The target, a DUF429 domain-containing protein from Bacteroidota, poses a problem of mixed chemistry. Its site combines aromatic rings and methionines with exposed glycine backbone and charged arginines, so a binder must bury greasy surface without stranding polar groups.

Target sequence: MVLFAGIDYGSKLAGTTAIAWQEDGKMQLLLSEKKKDADVWLLDVIVAAGIQYIFIDAPLSLPIVYTQPNMEGDYFYRDADRITGAMSPMFLGGLTARAMRLSRQLQQVGVQSTEVYPAHLKRVMGEDWLAQLAQSTGFTLDEISASNNHQQDALLAWLSGWRWHHHTADIIGDPKEGQIVI

Starting 70-residue minibinder: RKIETPEDLLKAFEELMKELNKAKSLEEFLDILEGYDFAEKSNVEKMIADGDLYKKMIDFAKKQGRPVLQ

The two are predicted to dock like this:
């Protein structure tokens, strides 16, 4: 099994970016520091831990009208956005730009990136999502307890990655326009 | 930029499309897009919900020619 992480992607300097990954049978949960570049920090953590796949809560693609010369489509929303109710990659602006740039940097060092949507997964699972995660993965509730909402979203992102690796994830959207894994 | 009205959003979108058409690479496209962060500075979703503004934005983008990345 390859090593993967879930990421709740926040503002560059706000200290609201969180990452979750399993290491030596234990869930690691980290939060970025205020006033420090979260993108530099994420890259350092991912490389040092030997993480091979990331599942990140941010747009990794643009509406198809910007990438395919003869394709028609929405100027703001991808197919996946319309299905899941996600915010437009274009209206997110800087977050989309940062996430796409980070994804390209990670690809250059052999790390693959997949877009996820923790809030949507949480809505599908319901309020007992943490207990469901524990039951599915074999972790105890104490091992995966997180008091910070960003760390909780990173756990949900990680769960999408777990589901993806176990072939139980939902893959939403037109593959030509970028997909969201739930 | 300050986006308080549908007209403000339309102008910002028009500027974004014009700037994106100047991009010659994905990197330039992302640099321009990074400068246009609508979500934190306006109630964009509410402004386009009634459809009139959204249609005007799409009509402008069609007339101008959309930016297409390599």
């Amino acid at each position: 099994m390859v090593l993967f992480a879930g990421i709740d992607y926040g503002s560059k300097l706000a200290g609201t970016t969180a990452i979750a990954w399993q290491e030596d049978g234990k869930m690691q949960l980290l939060l970025s520091e205020k006033k420090k570049d979260a993108d530099v920090w994420l890259l350092d953590v991912i490389v040092a831990a030997g993480i091979q796949y990331i599942f990140i809560d941010a747009p990794l693609s643009l509406p198809i009208v910007y990438t395919q010369p003869n394709m028609e489509g929405d100027y703001f929303y991808r197919d996946a956005d319309r299905i899941t109710g996600a915010m437009s990659p274009m209206f997110l602006g800087g977050l989309t730009a940062r996430a796409m740039r980070l994804s390209r940097q990670l690809q250059q060092v052999g790390v693959q990136s997949t877009e996820v949507y923790p809030a949507h997964l949480k809505r599908v699972m319901g309020e007992d999502w943490l207990a469901q995660l524990a039951q599915s993965t074999g972790f105890t509730l104490d091992e995966i307890s997180a008091s910070n909402n960003h760390q909780q979203d990173a756990l949900l992102a990680w769960l999408s990655g777990w589901r993806w690796h176990h072939h139980t994830a939902d893959i939403i959207g037109d593959p030509k326009e970028g997909q969201i894994v739930i | 930029r300050k986006i308080e009205t549908p007209e403000d959003l339309l102008k910002a979108f028009e500027e974004l499309m014009k700037e994106l058409n100047k991009a010659k690479s994905l990197e330039e496209f992302l640099d321009i897009l990074e400068g246009y962060d609508f979500a934190e500075k306006s109630n964009v979703e509410k402004m386009i919900a009634d459809g009139d503004l959204y249609k005007k934005m799409i009509d402008f983008a069609k007339k101008q020619g959309r930016p297409v990345l390599q």

Every structure and every effect of an edit described here is inferred from a computational prediction, not measured. Each candidate is an edited copy of the incumbent, the best design so far.

## Candidate 1: positions 26 and 58

With leucine 26 to glutamate and isoleucine 58 to threonine, the binder is predicted to bind better. In helix 2, Leu26 merely rests against the target's Arg104, whereas glutamate pairs with its charge. In helix 4, the smaller Thr58 only grazes the target's Tyr75 and Phe76, which isoleucine packs against. The salt bridge is an attractive explanation, but the edits arrive together. Both are carried forward.

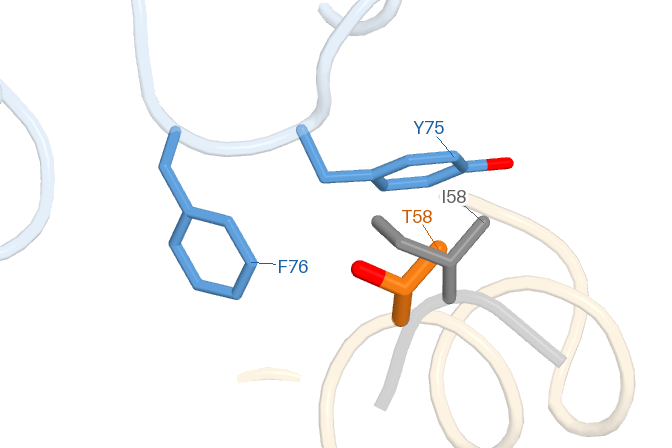
Isoleucine 58 to threonine beside Tyr75 and Phe76, with the old side chain gray, the new orange and target residues blue. Only one of the repeated predictions is pictured each time, with dashes for its possible hydrogen bonds; a bond that most other predictions lack is treated as absent in the text.

## Candidate 2: position 68

The valine 68 to isoleucine variant is predicted to bind more avidly than the incumbent. This tail residue keeps the target's Thr67 and Pro69 as neighbors and now reaches Tyr66, so the extra carbon probably buries more nonpolar surface. The edit stays.

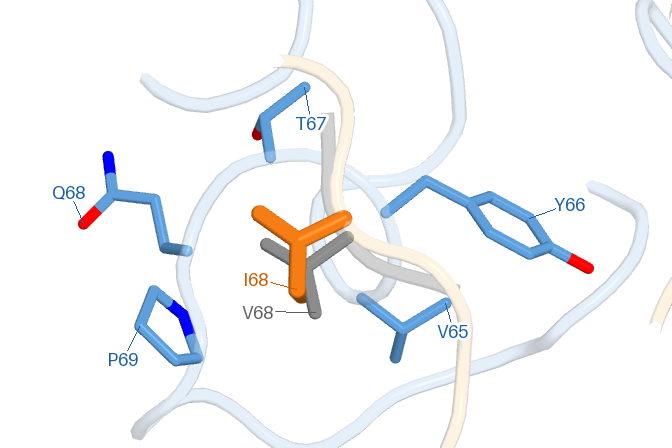
Valine 68 to isoleucine beside target Tyr66, Thr67 and Pro69.

## Candidate 3: position 13

Changing phenylalanine 13 to tyrosine leaves the modelled grip about as tight. The helix 1 ring still meets the target's Phe76, and its hydroxyl adds a hydrogen bond to target Tyr66. That bond may only repay the cost of taking the hydroxyl out of water. Phe13 remains.

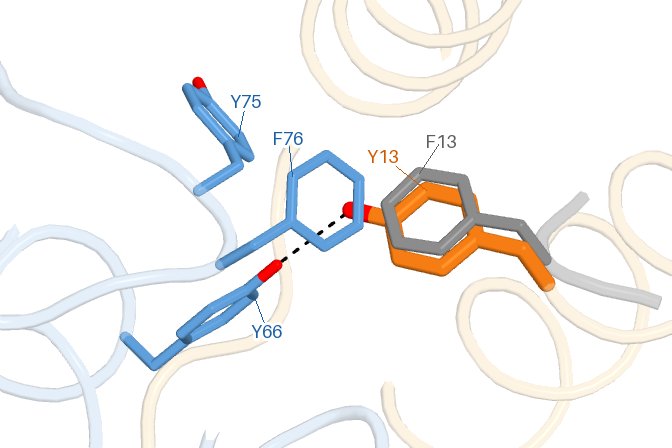
Phenylalanine 13 to tyrosine near target Tyr66 and Phe76.

## Candidate 4: position 33

For leucine 33 to isoleucine, predicted binding is about the same. Leu33, in helix 2, lies on the target's Gly93 and Ala97; isoleucine keeps Gly93 and trades Ala97 for Leu62. Either hydrophobic shape seems to serve, and the incumbent stands.

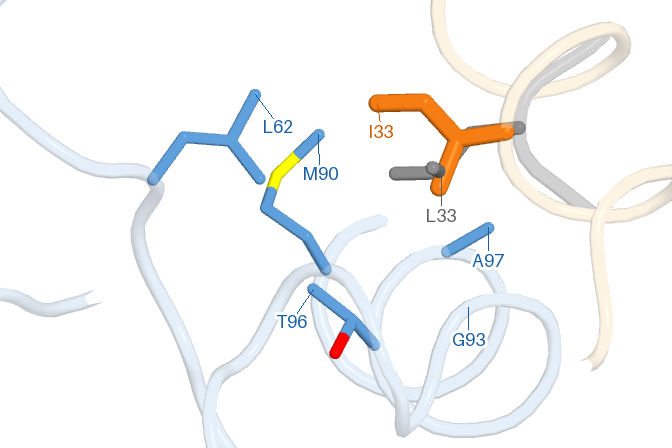
Leucine 33 to isoleucine among target Leu62, Gly93 and Ala97.

## Candidate 5: position 69

The leucine 69 to valine variant is expected to bind about as well as the incumbent. This tail position loses its contact with the target's Thr67 but keeps a backbone hydrogen bond to Tyr66, suggesting that the main chain matters more here. Leu69 is retained.

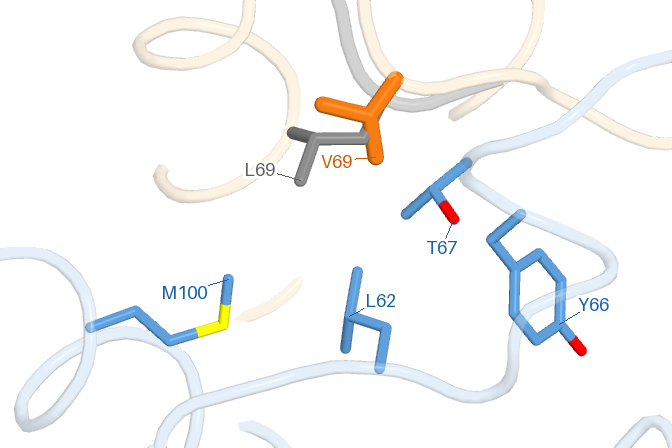
Leucine 69 to valine near target Tyr66 and Thr67.

## Candidate 6: position 33

The leucine 33 to serine form is predicted to grip less tightly. Serine hardly reaches the target's Gly93, Gly94 and Ala97. With so little side chain on those residues, the binder presumably has to supply the bulk, and a small polar group cannot. The edit is dropped.

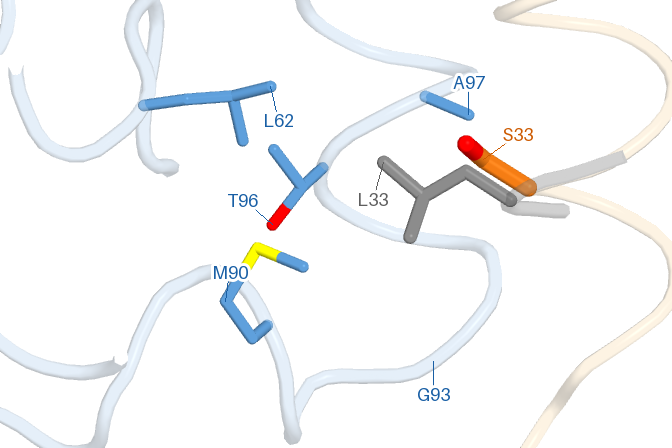
Leucine 33 to serine over target Gly93 and Ala97.

## Candidate 7: positions 33 and 34

Combining leucine 33 to threonine with glutamate 34 to aspartate makes predicted binding far worse. Threonine finds no stable partner in place of the target's Gly93 and Ala97. Aspartate still touches target Gly94 but, being a carbon shorter, loses the salt bridge to Arg101. Either loss could be responsible, and neither edit survives.

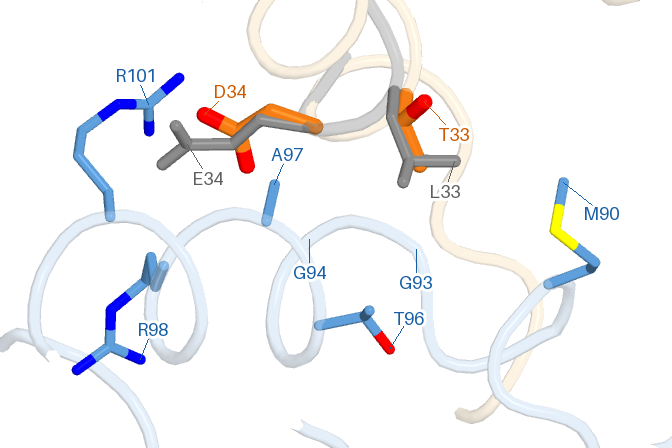
Leucine 33 to threonine and glutamate 34 to aspartate near target Gly93, Gly94, Ala97 and Arg101.

## Candidate 8: positions 33 and 45

The variant with leucine 33 to asparagine and glutamate 45 to threonine is expected to bind far less avidly. In the incumbent, Leu33 covers the target's Gly93 and Ala97, while Glu45 in helix 3 leans on Met87. The variant cannot be placed reliably on the target, so there are no new contacts to interpret. It is discarded.

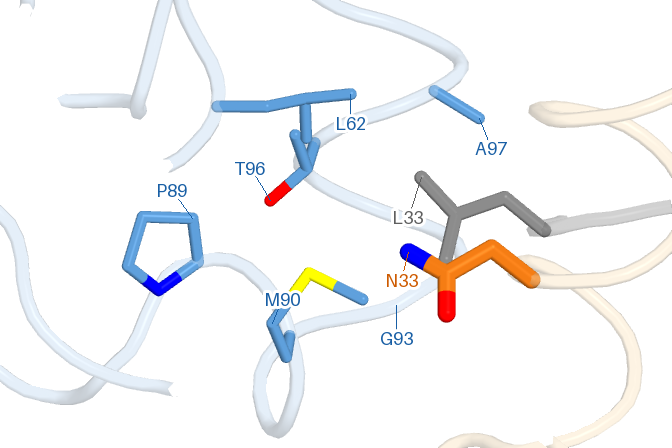
Leucine 33 to asparagine near target Gly93 and Ala97.

## Candidate 9: position 58

Reverting threonine 58 to isoleucine loosens the modelled grip. Both side chains touch the target's Tyr75, but with isoleucine the binder's Lys62 loses its contact with that ring. The larger group may disturb nearby packing. Threonine stays, and this comparison suggests it contributed in candidate 1.

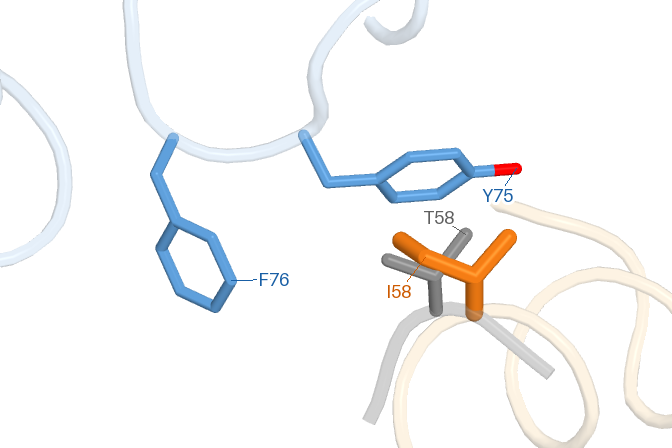
Threonine 58 to isoleucine beside target Tyr75 and Phe76.

## Candidate 10: positions 17 and 48

With methionine 17 to phenylalanine and isoleucine 48 to alanine, predicted binding improves. In helix 1, Phe17 keeps the target's Tyr66 and adds Tyr75, an aromatic setting that suits a ring. In helix 3, Ala48 gives up target Tyr77 but still meets Phe91.

Elsewhere, the binder's Phe13 gains target Met90 and Phe91, and its Tyr36 forms a backbone hydrogen bond with target Gly94, although a few other contacts lapse. The binder may be settling closer, but the credit cannot yet be divided. Both edits enter the incumbent.

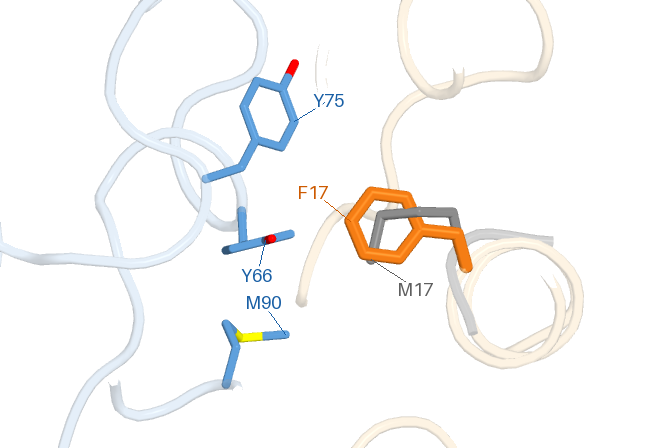
Methionine 17 to phenylalanine near target Tyr66, Tyr75 and Met90.

## Candidate 11: positions 33 and 58

The variant with leucine 33 to glutamine and threonine 58 to lysine is predicted to bind far less avidly. Gln33 keeps the target's Ala97 but loses Gly93, while Lys58 still meets Tyr75. The binder's Phe38 also loses its backbone bond to target Phe91. A polar residue at 33 is again a suspect, though lysine may share the blame. Both are dropped.

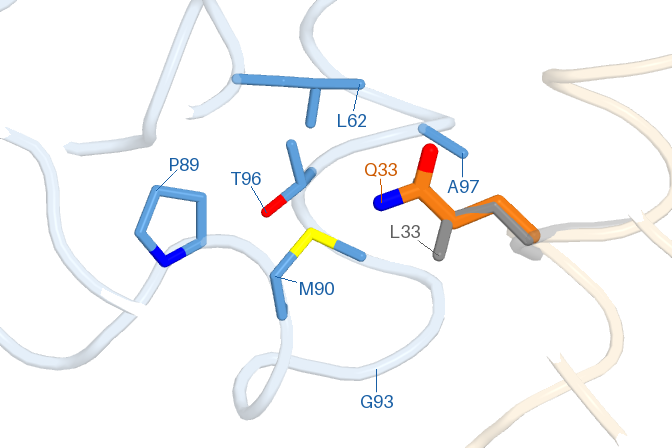
Leucine 33 to glutamine near target Gly93 and Ala97.

## Candidate 12: position 66

The arginine 66 to alanine form has a weaker predicted grip. This loop arginine hydrogen-bonds to the backbone of the target's Val65, Gln68, Pro69 and Met71, bonds to Tyr75 and pairs with Glu72. Alanine offers only nonpolar contact with target Val65 and Tyr66. Losing that network is the likely cost, so arginine stays.

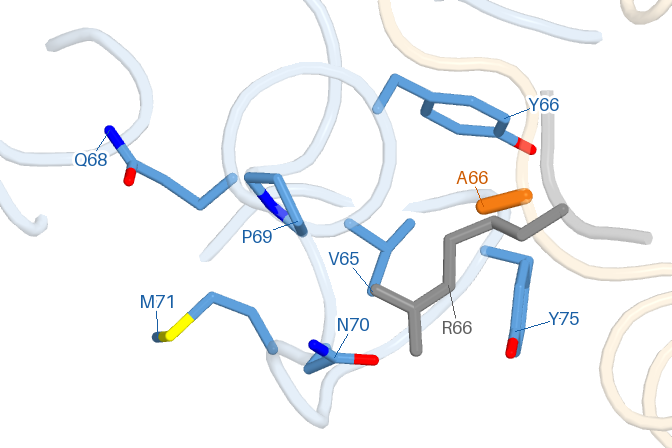
Arginine 66 to alanine beside target Val65, Gln68, Pro69, Met71 and Tyr75.

## Candidate 13: position 37

For aspartate 37 to serine, the prediction is far worse binding. Asp37, in the loop after helix 2, only brushes the target's Phe91, Leu92 and Gly94, and serine makes no lasting contact. So small a difference does not explain the result; perhaps aspartate helps shape the loop. It is retained.

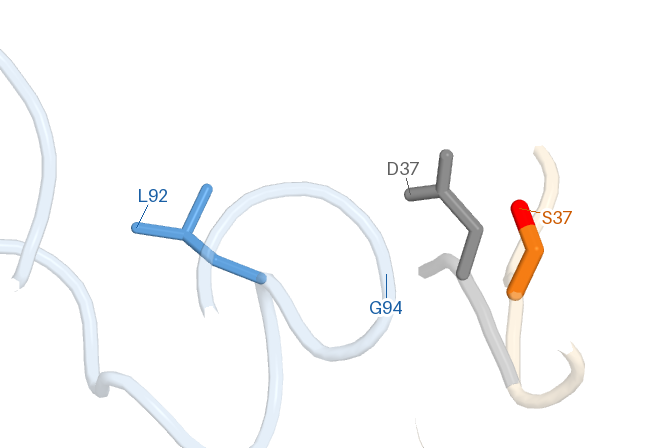
Aspartate 37 to serine near target Leu92 and Gly94.

## Candidate 14: positions 26 and 48

The variant with glutamate 26 to methionine and alanine 48 to leucine is expected to bind far less avidly. Met26 exchanges the salt bridge to the target's Arg104 for packing on Leu62 and Met100, although the binder's Glu27 takes up that arginine. Leu48 still meets target Phe91, but the binder's Phe13 loses target Met90 and Phe91. Crowding at 48 may contribute. Neither edit is kept.

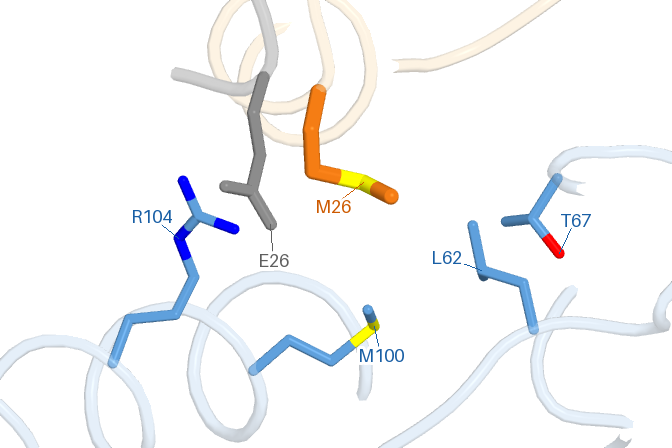
Glutamate 26 to methionine among target Leu62, Met100 and Arg104.

## Candidate 15: position 48

On its own, alanine 48 to valine greatly weakens the modelled grip. Valine touches the target's Phe91 as alanine does, yet the binder's Phe13 again loses target Met90 and Phe91. Those contacts are also missing with isoleucine or leucine at 48, which suggests that bulk here props the surfaces apart. Alanine stays.

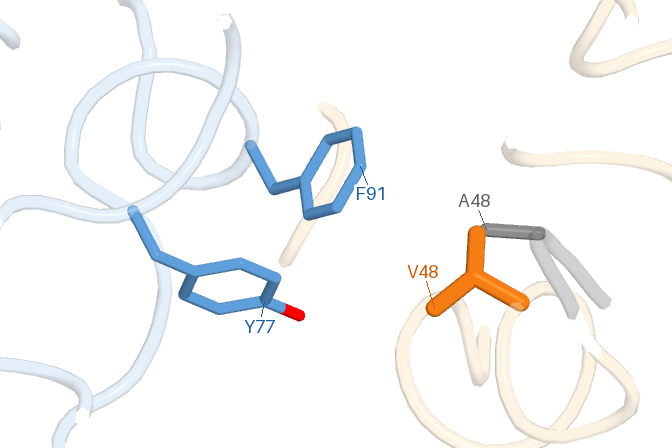
Alanine 48 to valine beside target Tyr77 and Phe91.

## Candidate 16: positions 38 and 68

With phenylalanine 38 to tyrosine and isoleucine 68 to leucine, the binder is predicted to bind worse. In the loop, Tyr38 still packs against the target's Phe91 but loses the backbone bond to it, and the binder's Tyr36 loses its bond to target Gly94. Leu68 keeps target Tyr66 and Pro69. That points toward the loop without proving it, and the incumbent stands.

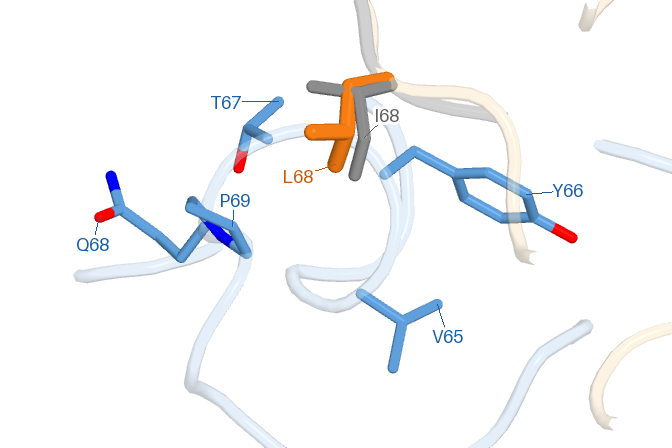
Isoleucine 68 to leucine beside target Tyr66 and Pro69.

## Candidate 17: positions 26 and 37

The variant with glutamate 26 to serine and aspartate 37 to methionine is computed to bind far less avidly. Ser26 reduces the salt bridge with the target's Arg104 to a hydrogen bond. Met37 gains packing on target Gly94, but the neighboring binder residue Phe38 loses its backbone bond to target Phe91. Both charge pairing and loop shape may suffer, and neither edit is adopted.

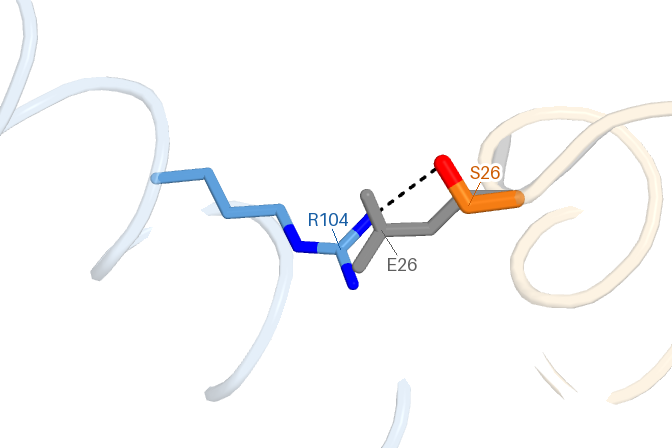
Glutamate 26 to serine beside target Arg104.

## The resulting design

The best design is candidate 10, which carries Phe17, Glu26, Ala48, Thr58 and Ile68. Its interface is modelled with confidence, and it is predicted to bind far better than the starting design.

Final sequence: RKIETPEDLLKAFEELFKELNKAKSEEEFLDILEGYDFAEKSNVEKMAADGDLYKKMTDFAKKQGRPILQ

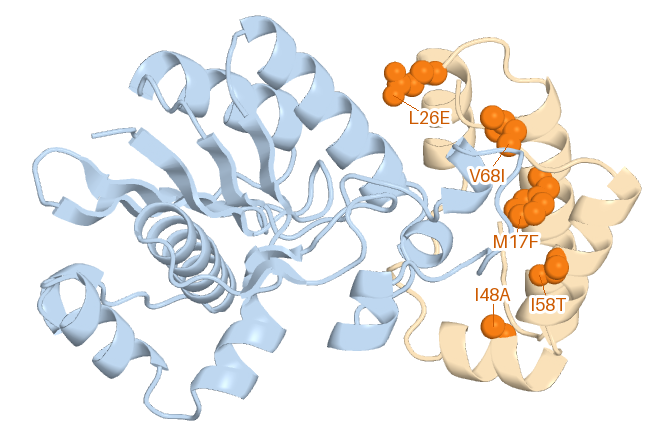
The final complex, with the target pale blue, the binder pale orange and side chains that differ from the start as orange spheres.

The predictions favor a binder that covers the target's Tyr66, Tyr75, Phe76 and Phe91 with aromatic rings at positions 13, 17, 38 and 54, while keeping 48 as small as alanine and 58 as threonine. Helix 2 should present leucine or isoleucine at 33 to the target's Gly93 and Ala97, with acids at 26, 31 and 34 facing target Arg104 and Arg101. The tail does best with arginine at 66 and isoleucine at 68, and holds on through the backbone at 69.

The changes to avoid are polar residues at 33, added bulk at 48, removal of the binder's Arg66 and replacement of its Asp37. Caution also extends to edits that disturb the loop's backbone bonds to the target's Phe91 and Gly94.